The target was the protein component of ribonuclease P, the enzyme that trims precursor tRNAs, from Geothermobacter hydrogeniphilus. Its site combined the N-terminal loop with a helical surface rich in charged residues. The binder was a nanobody, numbered here sequentially along its chain. All structures and binding changes below were predicted by computation, not observed.

Target sequence: MTESLVGRRGQTFPAAHRLKNRQDFLQCKKMGRKVHTSHFLIFIEQHQRPGPSRLGLTVSRKVGNAVVRNRVKRLVREFFRTRYHQLAANCSYSVIAKRNAGEIEFEDLCCQLQVILKQ

Starting nanobody: QVQLQESGGGLVQAGGSLRLSCAASGRTFGILEMGWFRQAPGTEREFVAAINVFNGATYYADSVKGRFTISIDKAKNTVYLQMNSLKPEDTAVYYCAALALLRSGRTKIYWGQGTQVTVSS

Structure prediction before any mutation:
Amino acid sequence: MTESLVGRRGQTFPAAHRLKNRQDFLQCKKMGRKVHTSHFLIFIEQHQRPGPSRLGLTVSRKVGNAVVRNRVKRLVREFFRTRYHQLAANCSYSVIAKRNAGEIEFEDLCCQLQVILKQ
Amino acid sequence: QVQLQESGGGLVQAGGSLRLSCAASGRTFGILEMGWFRQAPGTEREFVAAINVFNGATYYADSVKGRFTISIDKAKNTVYLQMNSLKPEDTAVYYCAALALLRSGRTKIYWGQGTQVTVSS
């Protein structure tokens, strides 16, 4: 649950905009183009059929222990919570944290992930 | 590590206007939302207005909609509350609040000291 000054039920990243299963992640990796940043590897698959943008996040054990991984997940989710509408429609995005992502600061994370937003 | 400094409170007659300011300092990059709460004696602190720092979306309590306007100057890390058509029921201590993202990725609300607004009949 994401906190907000308006209430404790936060505006979460909608389920309709999430990659949900292993097959979707594998498809995006196989068919998508790659974008590299210092701390992330991002696959972007453009679909022929109309649909909302979808985003999945992978933070594997190579990034760190559970505390470290959950921190990275929270930071990435916070970045996208208010920005998911700036992802292109008809695209799937698979965001993969690299081994070195465990100590990333939010400012650097924002700079790196901003490159996949429309503008 | 966010510090909030309010200003602009005071005494005003019913129907009048005041503009509150709240300047944020310290670790301001992580501020996600800023807003205003108020508390009259013998009551719980209540939400007044908030603004999302990144997309500018605004939110208002029903009791102040149409009369109060929240805005932000991102360059100064300062949020404003323009209060028009003031009523005696608006009399309260007004507190600035900032919702900040901590290094852990969890959030915390920081509060100012409060500024008194008194609306006389």

Each mutant was made from the incumbent, the best design so far, and compared with it. Edited positions always belong to the binder.

## Mutant 1: F29S

F29S weakened the predicted interaction. In CDR1, Phe29 had rested against the target's Phe106, Glu107 and Cys110. The mutant could not be placed reliably, but small, polar serine probably left that partly hydrophobic patch uncovered.

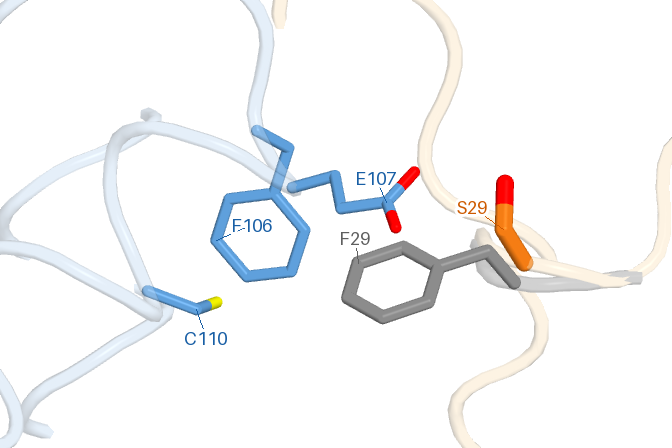
F29S overlaid on the earlier pose beside target Phe106, Glu107 and Cys110, with the old side chain gray, the new one orange and target residues blue. Throughout, dashed lines are the polar contacts of just the one model drawn; the discussion ignores those that don't recur across predictions.

## Mutant 2: G35W+N55Y+T107R

Predicted binding for G35W+N55Y+T107R fell below the incumbent's. Gly35 (CDR1), Asn55 (CDR2) and Thr107 (CDR3) had only grazed the target's Leu5, Thr82 and Glu3, respectively. Three larger side chains may have crowded the interface, but without a dependable pose none could be singled out.

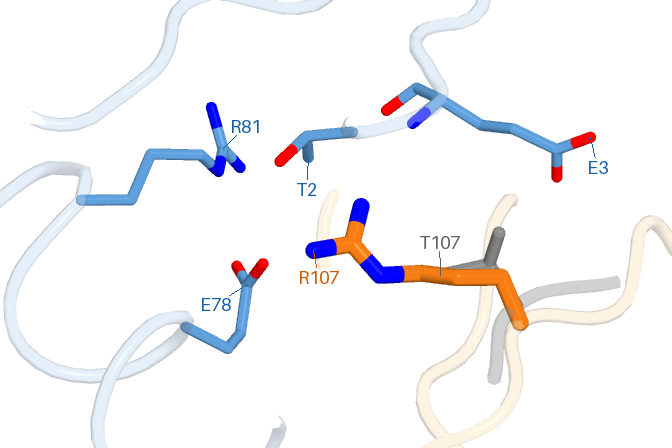
T107R overlaid on the earlier pose near target Thr2, Glu3, Glu78 and Arg81.

## Mutant 3: L101N+G105S

The computed effect of L101N+G105S was unfavorable. In CDR3, Leu101 had nestled against target Leu75, Glu78 and Phe106, while Gly105 brushed Arg74 and Leu75. The new arrangement was uncertain. A polar amide in a greasy niche, or a side chain replacing glycine, could each have been costly.

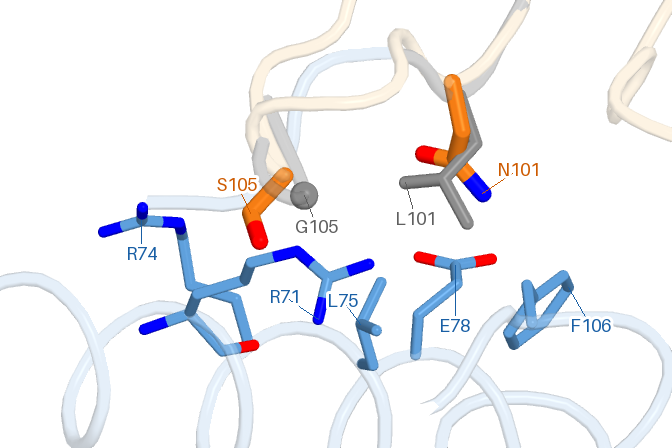
L101N+G105S overlaid on the earlier pose among target Arg71, Arg74, Leu75, Glu78 and Phe106.

## Mutant 4: S104E

S104E seemed to hurt binding in the model. Ser104 of CDR3 had made a backbone hydrogen bond to target Arg74. An acid near arginines looks attractive, yet no trustworthy pose emerged. Perhaps local loop shape mattered more than charge.

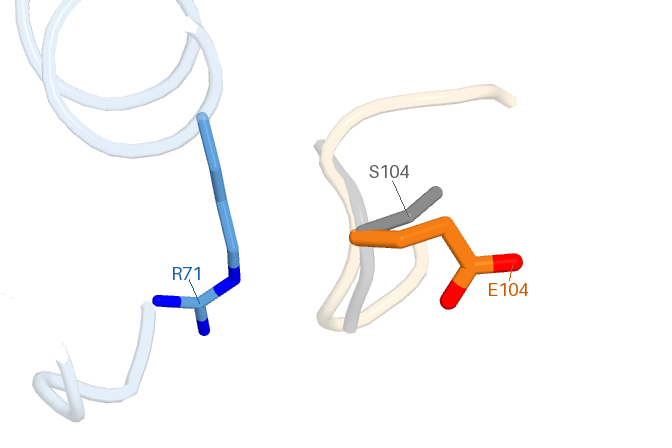
S104E with target Arg71.

## Mutant 5: L101Y+G105R

L101Y+G105R was predicted to weaken the interaction, and its placement was unresolved. Tyrosine may have been too bulky for Leu101's niche by target Leu75 and Phe106. Arginine at 105 would also have brought bulk and positive charge toward target Arg74.

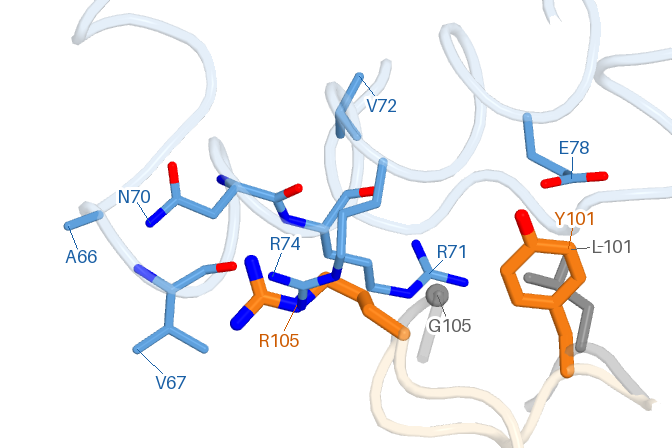
L101Y+G105R overlaid on the earlier pose near target Asn70, Arg71, Arg74 and Glu78.

## Mutant 6: F54Y

Computed binding for F54Y was about level with the incumbent's, so the edit was not kept. Both rings at this CDR2 position lay against target Arg83, and the added hydroxyl apparently contributed little.

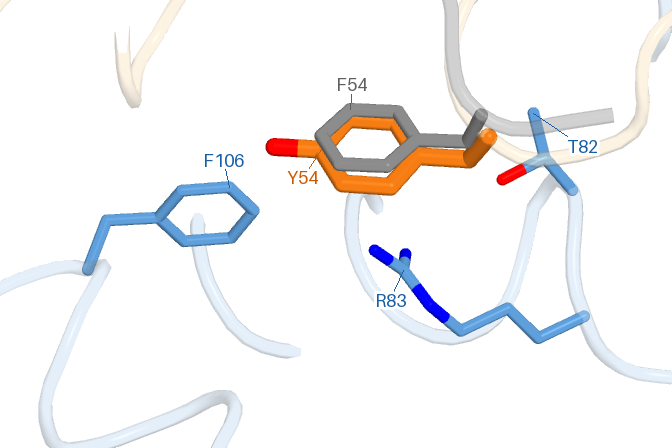
F54Y with target Thr82, Arg83 and Phe106.

## Mutant 7: G105M

G105M was unfavorable for predicted binding and yielded no reliable pose. This edit isolated Gly105, which had only skimmed target Arg74 and Leu75. Either there was little room for a side chain, or the loop needed glycine's backbone freedom.

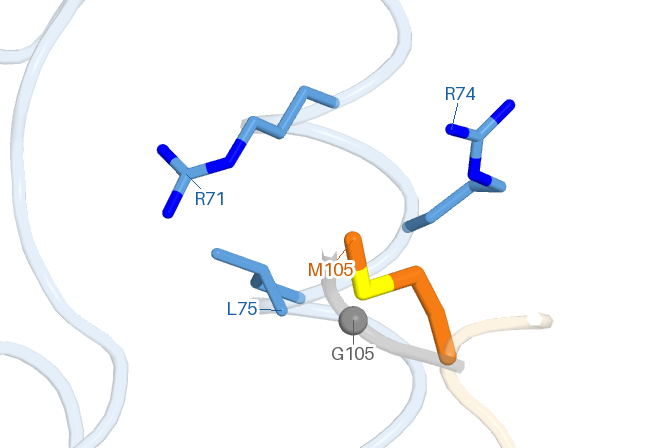
G105M with target Arg71, Arg74 and Leu75.

## Mutant 8: L101M

L101M seemed to help modelled binding, and the mutant became the incumbent. Methionine met the same target residues as leucine: Leu75, Glu78 and Phe106. Contacts alone did not explain the gain, though a flexible, unbranched hydrophobic chain may have fitted more snugly.

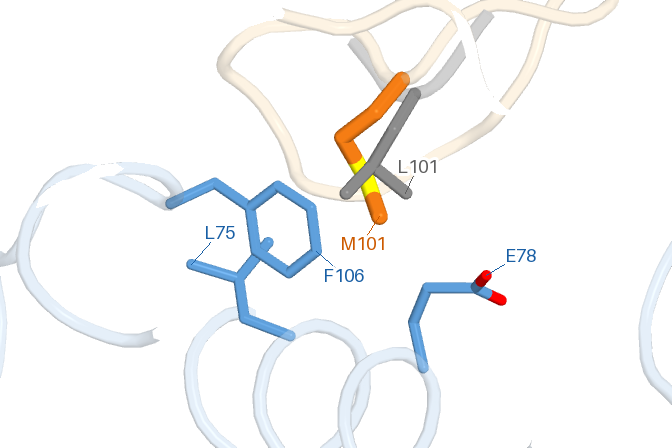
L101M with target Leu75, Glu78 and Phe106.

## Mutant 9: T107K

T107K strengthened the predicted interaction and was carried forward. In the incumbent, Thr107 had hydrogen-bonded to target Glu3. Lysine bonded to that residue's backbone and formed salt bridges with both Glu3 and Glu78. Pairing with two acids presumably outweighed its closeness to the target's positive Arg81. Elsewhere, binder Tyr60 gained a backbone hydrogen bond to target Arg9.

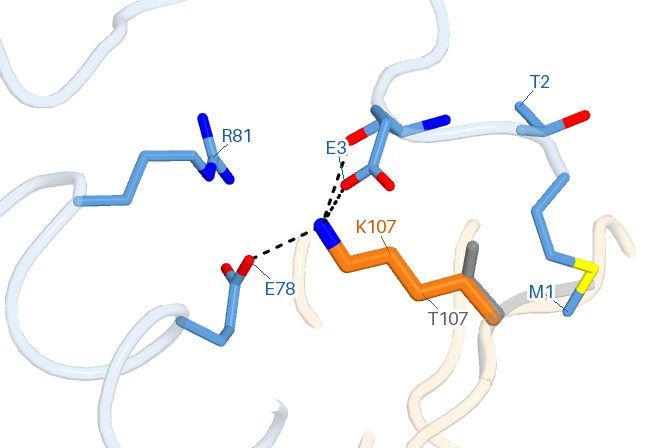
T107K with target Thr2, Glu3, Glu78 and Arg81.

## Mutant 10: F54W+L99F

Predicted binding for F54W+L99F was lower than for the incumbent. Phe54 had leaned on target Arg83, whereas tryptophan made only glancing contact. In CDR3, Phe99 kept leucine's contacts with target Ser4 and Leu5 but exchanged Thr2 for Glu3. Binder Glu33 also lost a salt bridge to target Arg81. The loosening at 54 was a plausible cause, though neither edit was tested alone.

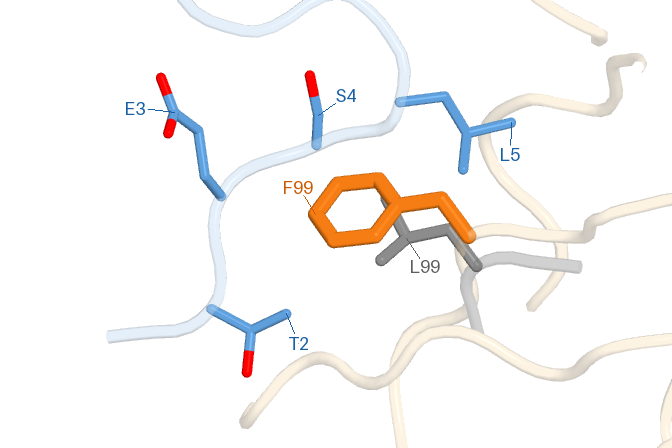
L99F with target Thr2, Glu3, Ser4 and Leu5.

## Mutant 11: A50F

The computed effect of A50F was roughly neutral, and Ala50 stayed. This CDR2 alanine had touched target Leu5, and phenylalanine reached Val6 as well. However, binder Tyr59 lost Val6 and Tyr60 lost its bond to Arg9, so the ring seemed to trade one contact for another.

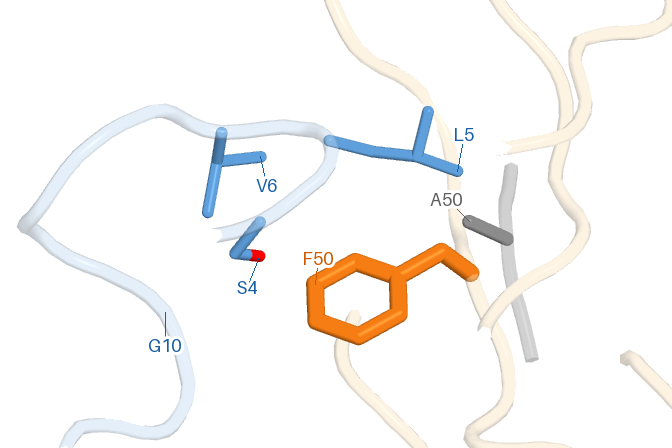
A50F with target Ser4, Leu5, Val6 and Gly10.

## Mutant 12: Y59K

Y59K looked about neutral for modelled binding and was not retained. Lysine lay against target Val6 as the CDR2 tyrosine had, presumably using its hydrocarbon stem. Binder Tyr60's bond to target Arg9 disappeared at little apparent cost.

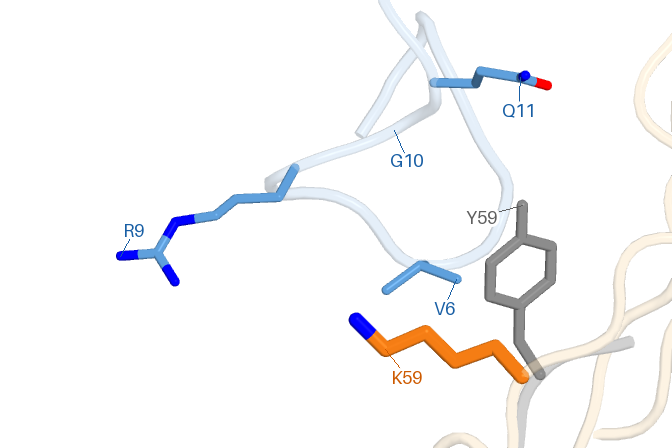
Y59K with target Val6, Arg9, Gly10 and Gln11.

## Mutant 13: G105Y+I109W

G105Y+I109W greatly weakened the predicted interaction, leaving no credible pose. Ile109 of CDR3 had sat against target Thr2 and Leu5, where tryptophan may have been too large. Replacing Gly105 had already been costly alone, so the loss could not be pinned on position 109.

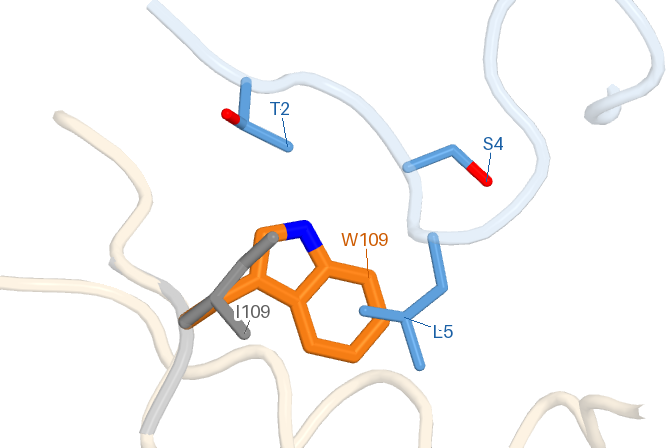
I109W overlaid on the earlier pose beside target Thr2, Ser4 and Leu5.

## Mutant 14: S104D+G105K

Computed binding for S104D+G105K was far below the incumbent's. Ser104 had held its backbone bond to target Arg74, with Gly105 alongside. The mutant's position was uncertain, but the result agreed with earlier signs that this stretch tolerated neither an acid at 104 nor a side chain at 105.

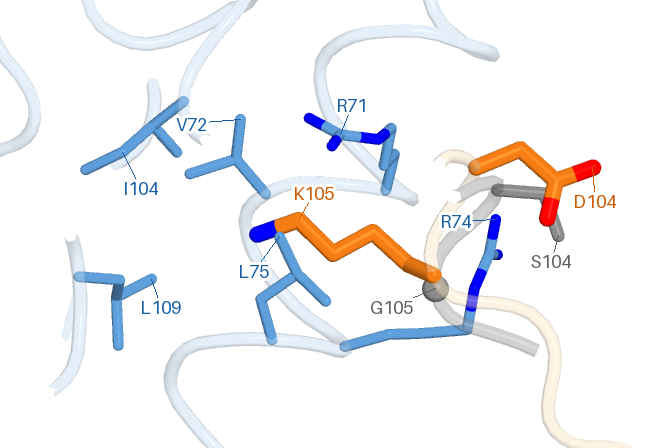
S104D+G105K overlaid on the earlier pose near target Arg71, Val72, Arg74 and Leu75.

## Mutant 15: N55S+K107T

N55S+K107T had an unfavorable predicted effect. Asn55 had by then been hydrogen-bonding to target Gln11, whereas serine merely brushed Thr82. Restoring threonine at 107 removed the salt bridges to target Glu3 and Glu78. That fitted lysine's earlier benefit, although both edits could have contributed.

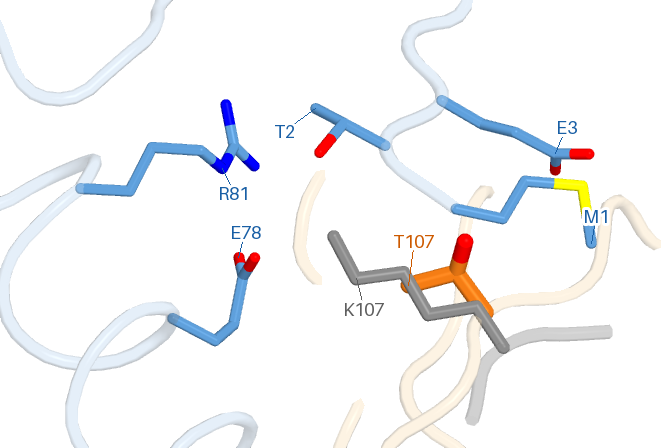
K107T with target Thr2, Glu3, Glu78 and Arg81.

## Mutant 16: L32P

L32P seemed to hurt binding in the model. Leu32 of CDR1 had touched target Glu78 and Phe106, but proline kept only Glu78. Nearby, binder Phe29 lost target Glu107. Proline's short reach and rigid backbone may have unsettled the loop.

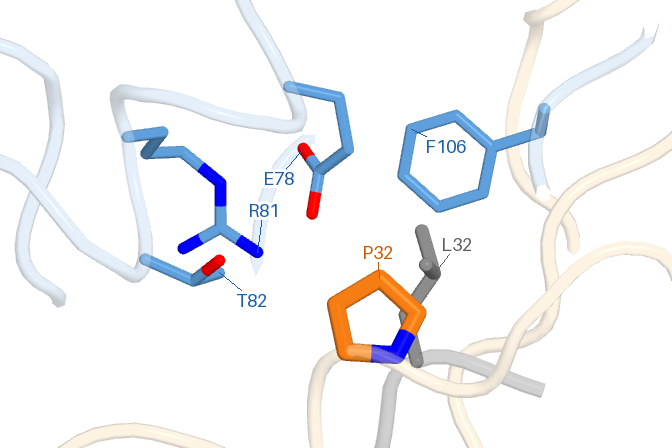
L32P with target Glu78, Arg81, Thr82 and Phe106.

## Mutant 17: N52D+Y59W

N52D+Y59W strengthened the predicted interaction, and both edits entered the incumbent. Asn52 of CDR2 had scarcely reached target Arg81 and Thr82, while aspartate hydrogen-bonded to Gln11. Trp59 kept tyrosine's contact with target Val6, added Gln11, and hydrogen-bonded to the backbone of Arg9. This fuller grip on the N-terminal loop probably outweighed losses elsewhere, including binder Glu33's salt bridge to target Arg81.

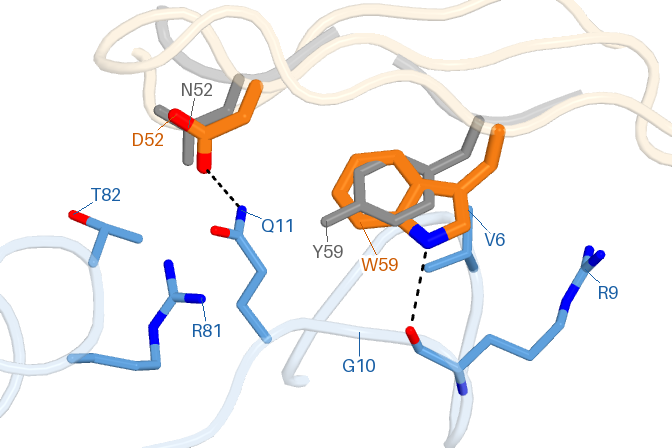
N52D+Y59W with target Val6, Arg9, Gln11, Arg81 and Thr82.

## Mutant 18: D52S+A57L+L99Y

Predicted binding for D52S+A57L+L99Y exceeded the incumbent's, and all three edits were kept. Ser52 preserved the hydrogen bond to target Gln11, suggesting that it needed no charge. In CDR2, Leu57 pressed against Gln11, which alanine had only grazed. Tyr99 extended leucine's contacts with target Ser4 and Leu5 to Thr2 and Glu3, and hydrogen-bonded to the Thr2 backbone. Its hydroxyl offered something phenylalanine could not, but the credit remained shared.

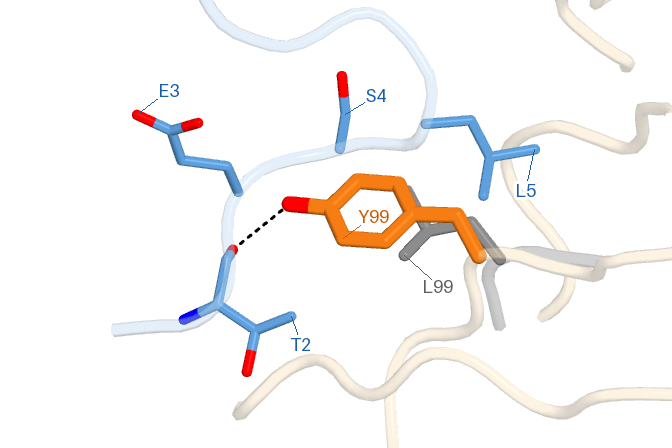
L99Y with target Thr2, Glu3, Ser4 and Leu5.

## The resulting design

The best design overall carried N52S+A57L+Y59W+L99Y+L101M+T107K relative to the start. It was predicted to bind far better, with a confidently modelled interface.

Final nanobody: QVQLQESGGGLVQAGGSLRLSCAASGRTFGILEMGWFRQAPGTEREFVAAISVFNGLTWYADSVKGRFTISIDKAKNTVYLQMNSLKPEDTAVYYCAAYAMLRSGRKKIYWGQGTQVTVSS

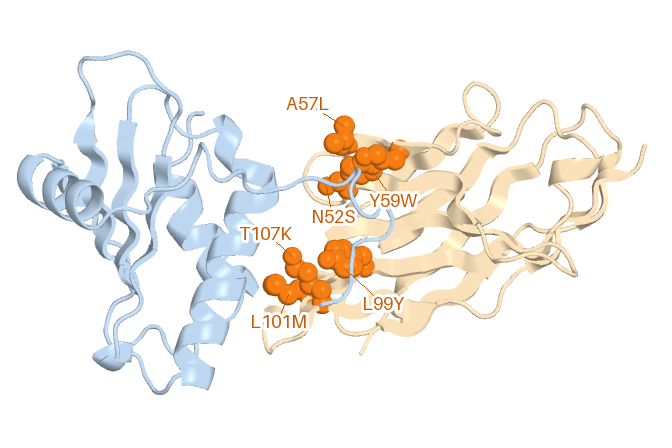
The final complex, with the target pale blue, the binder pale orange and side chains differing from the start as orange spheres.

## What this target wanted

Along the target's N-terminal loop, the predictions favored hydrophobic cover combined with hydrogen bonds. Binder Phe37, Ala50, Ala97, Tyr99 and Ile109 surrounded target Leu5, while Glu33 bonded to Ser4 and the Leu5 backbone. Aromatics able to donate a hydrogen bond, Trp59 and Tyr99, reached the target's backbone, and small polar Ser52 and hydrophobic Leu57 met its Gln11. The edits at these last four positions were supported only in combination.

On the helical surface, the predictions favored a flexible hydrophobic residue at binder position 101, against target Leu75 and Phe106, and lysine at 107, paired with target Glu78. They also favored keeping Phe29 and Leu32, with phenylalanine or tyrosine at 54 against target Arg83. Binder Arg103, never varied, formed salt bridges to target Glu103 and Glu105.

The predictions argued against serine at 29, proline at 32, acids at 104 and, most consistently, replacing Gly105: every mutant that did so was expected to bind less well.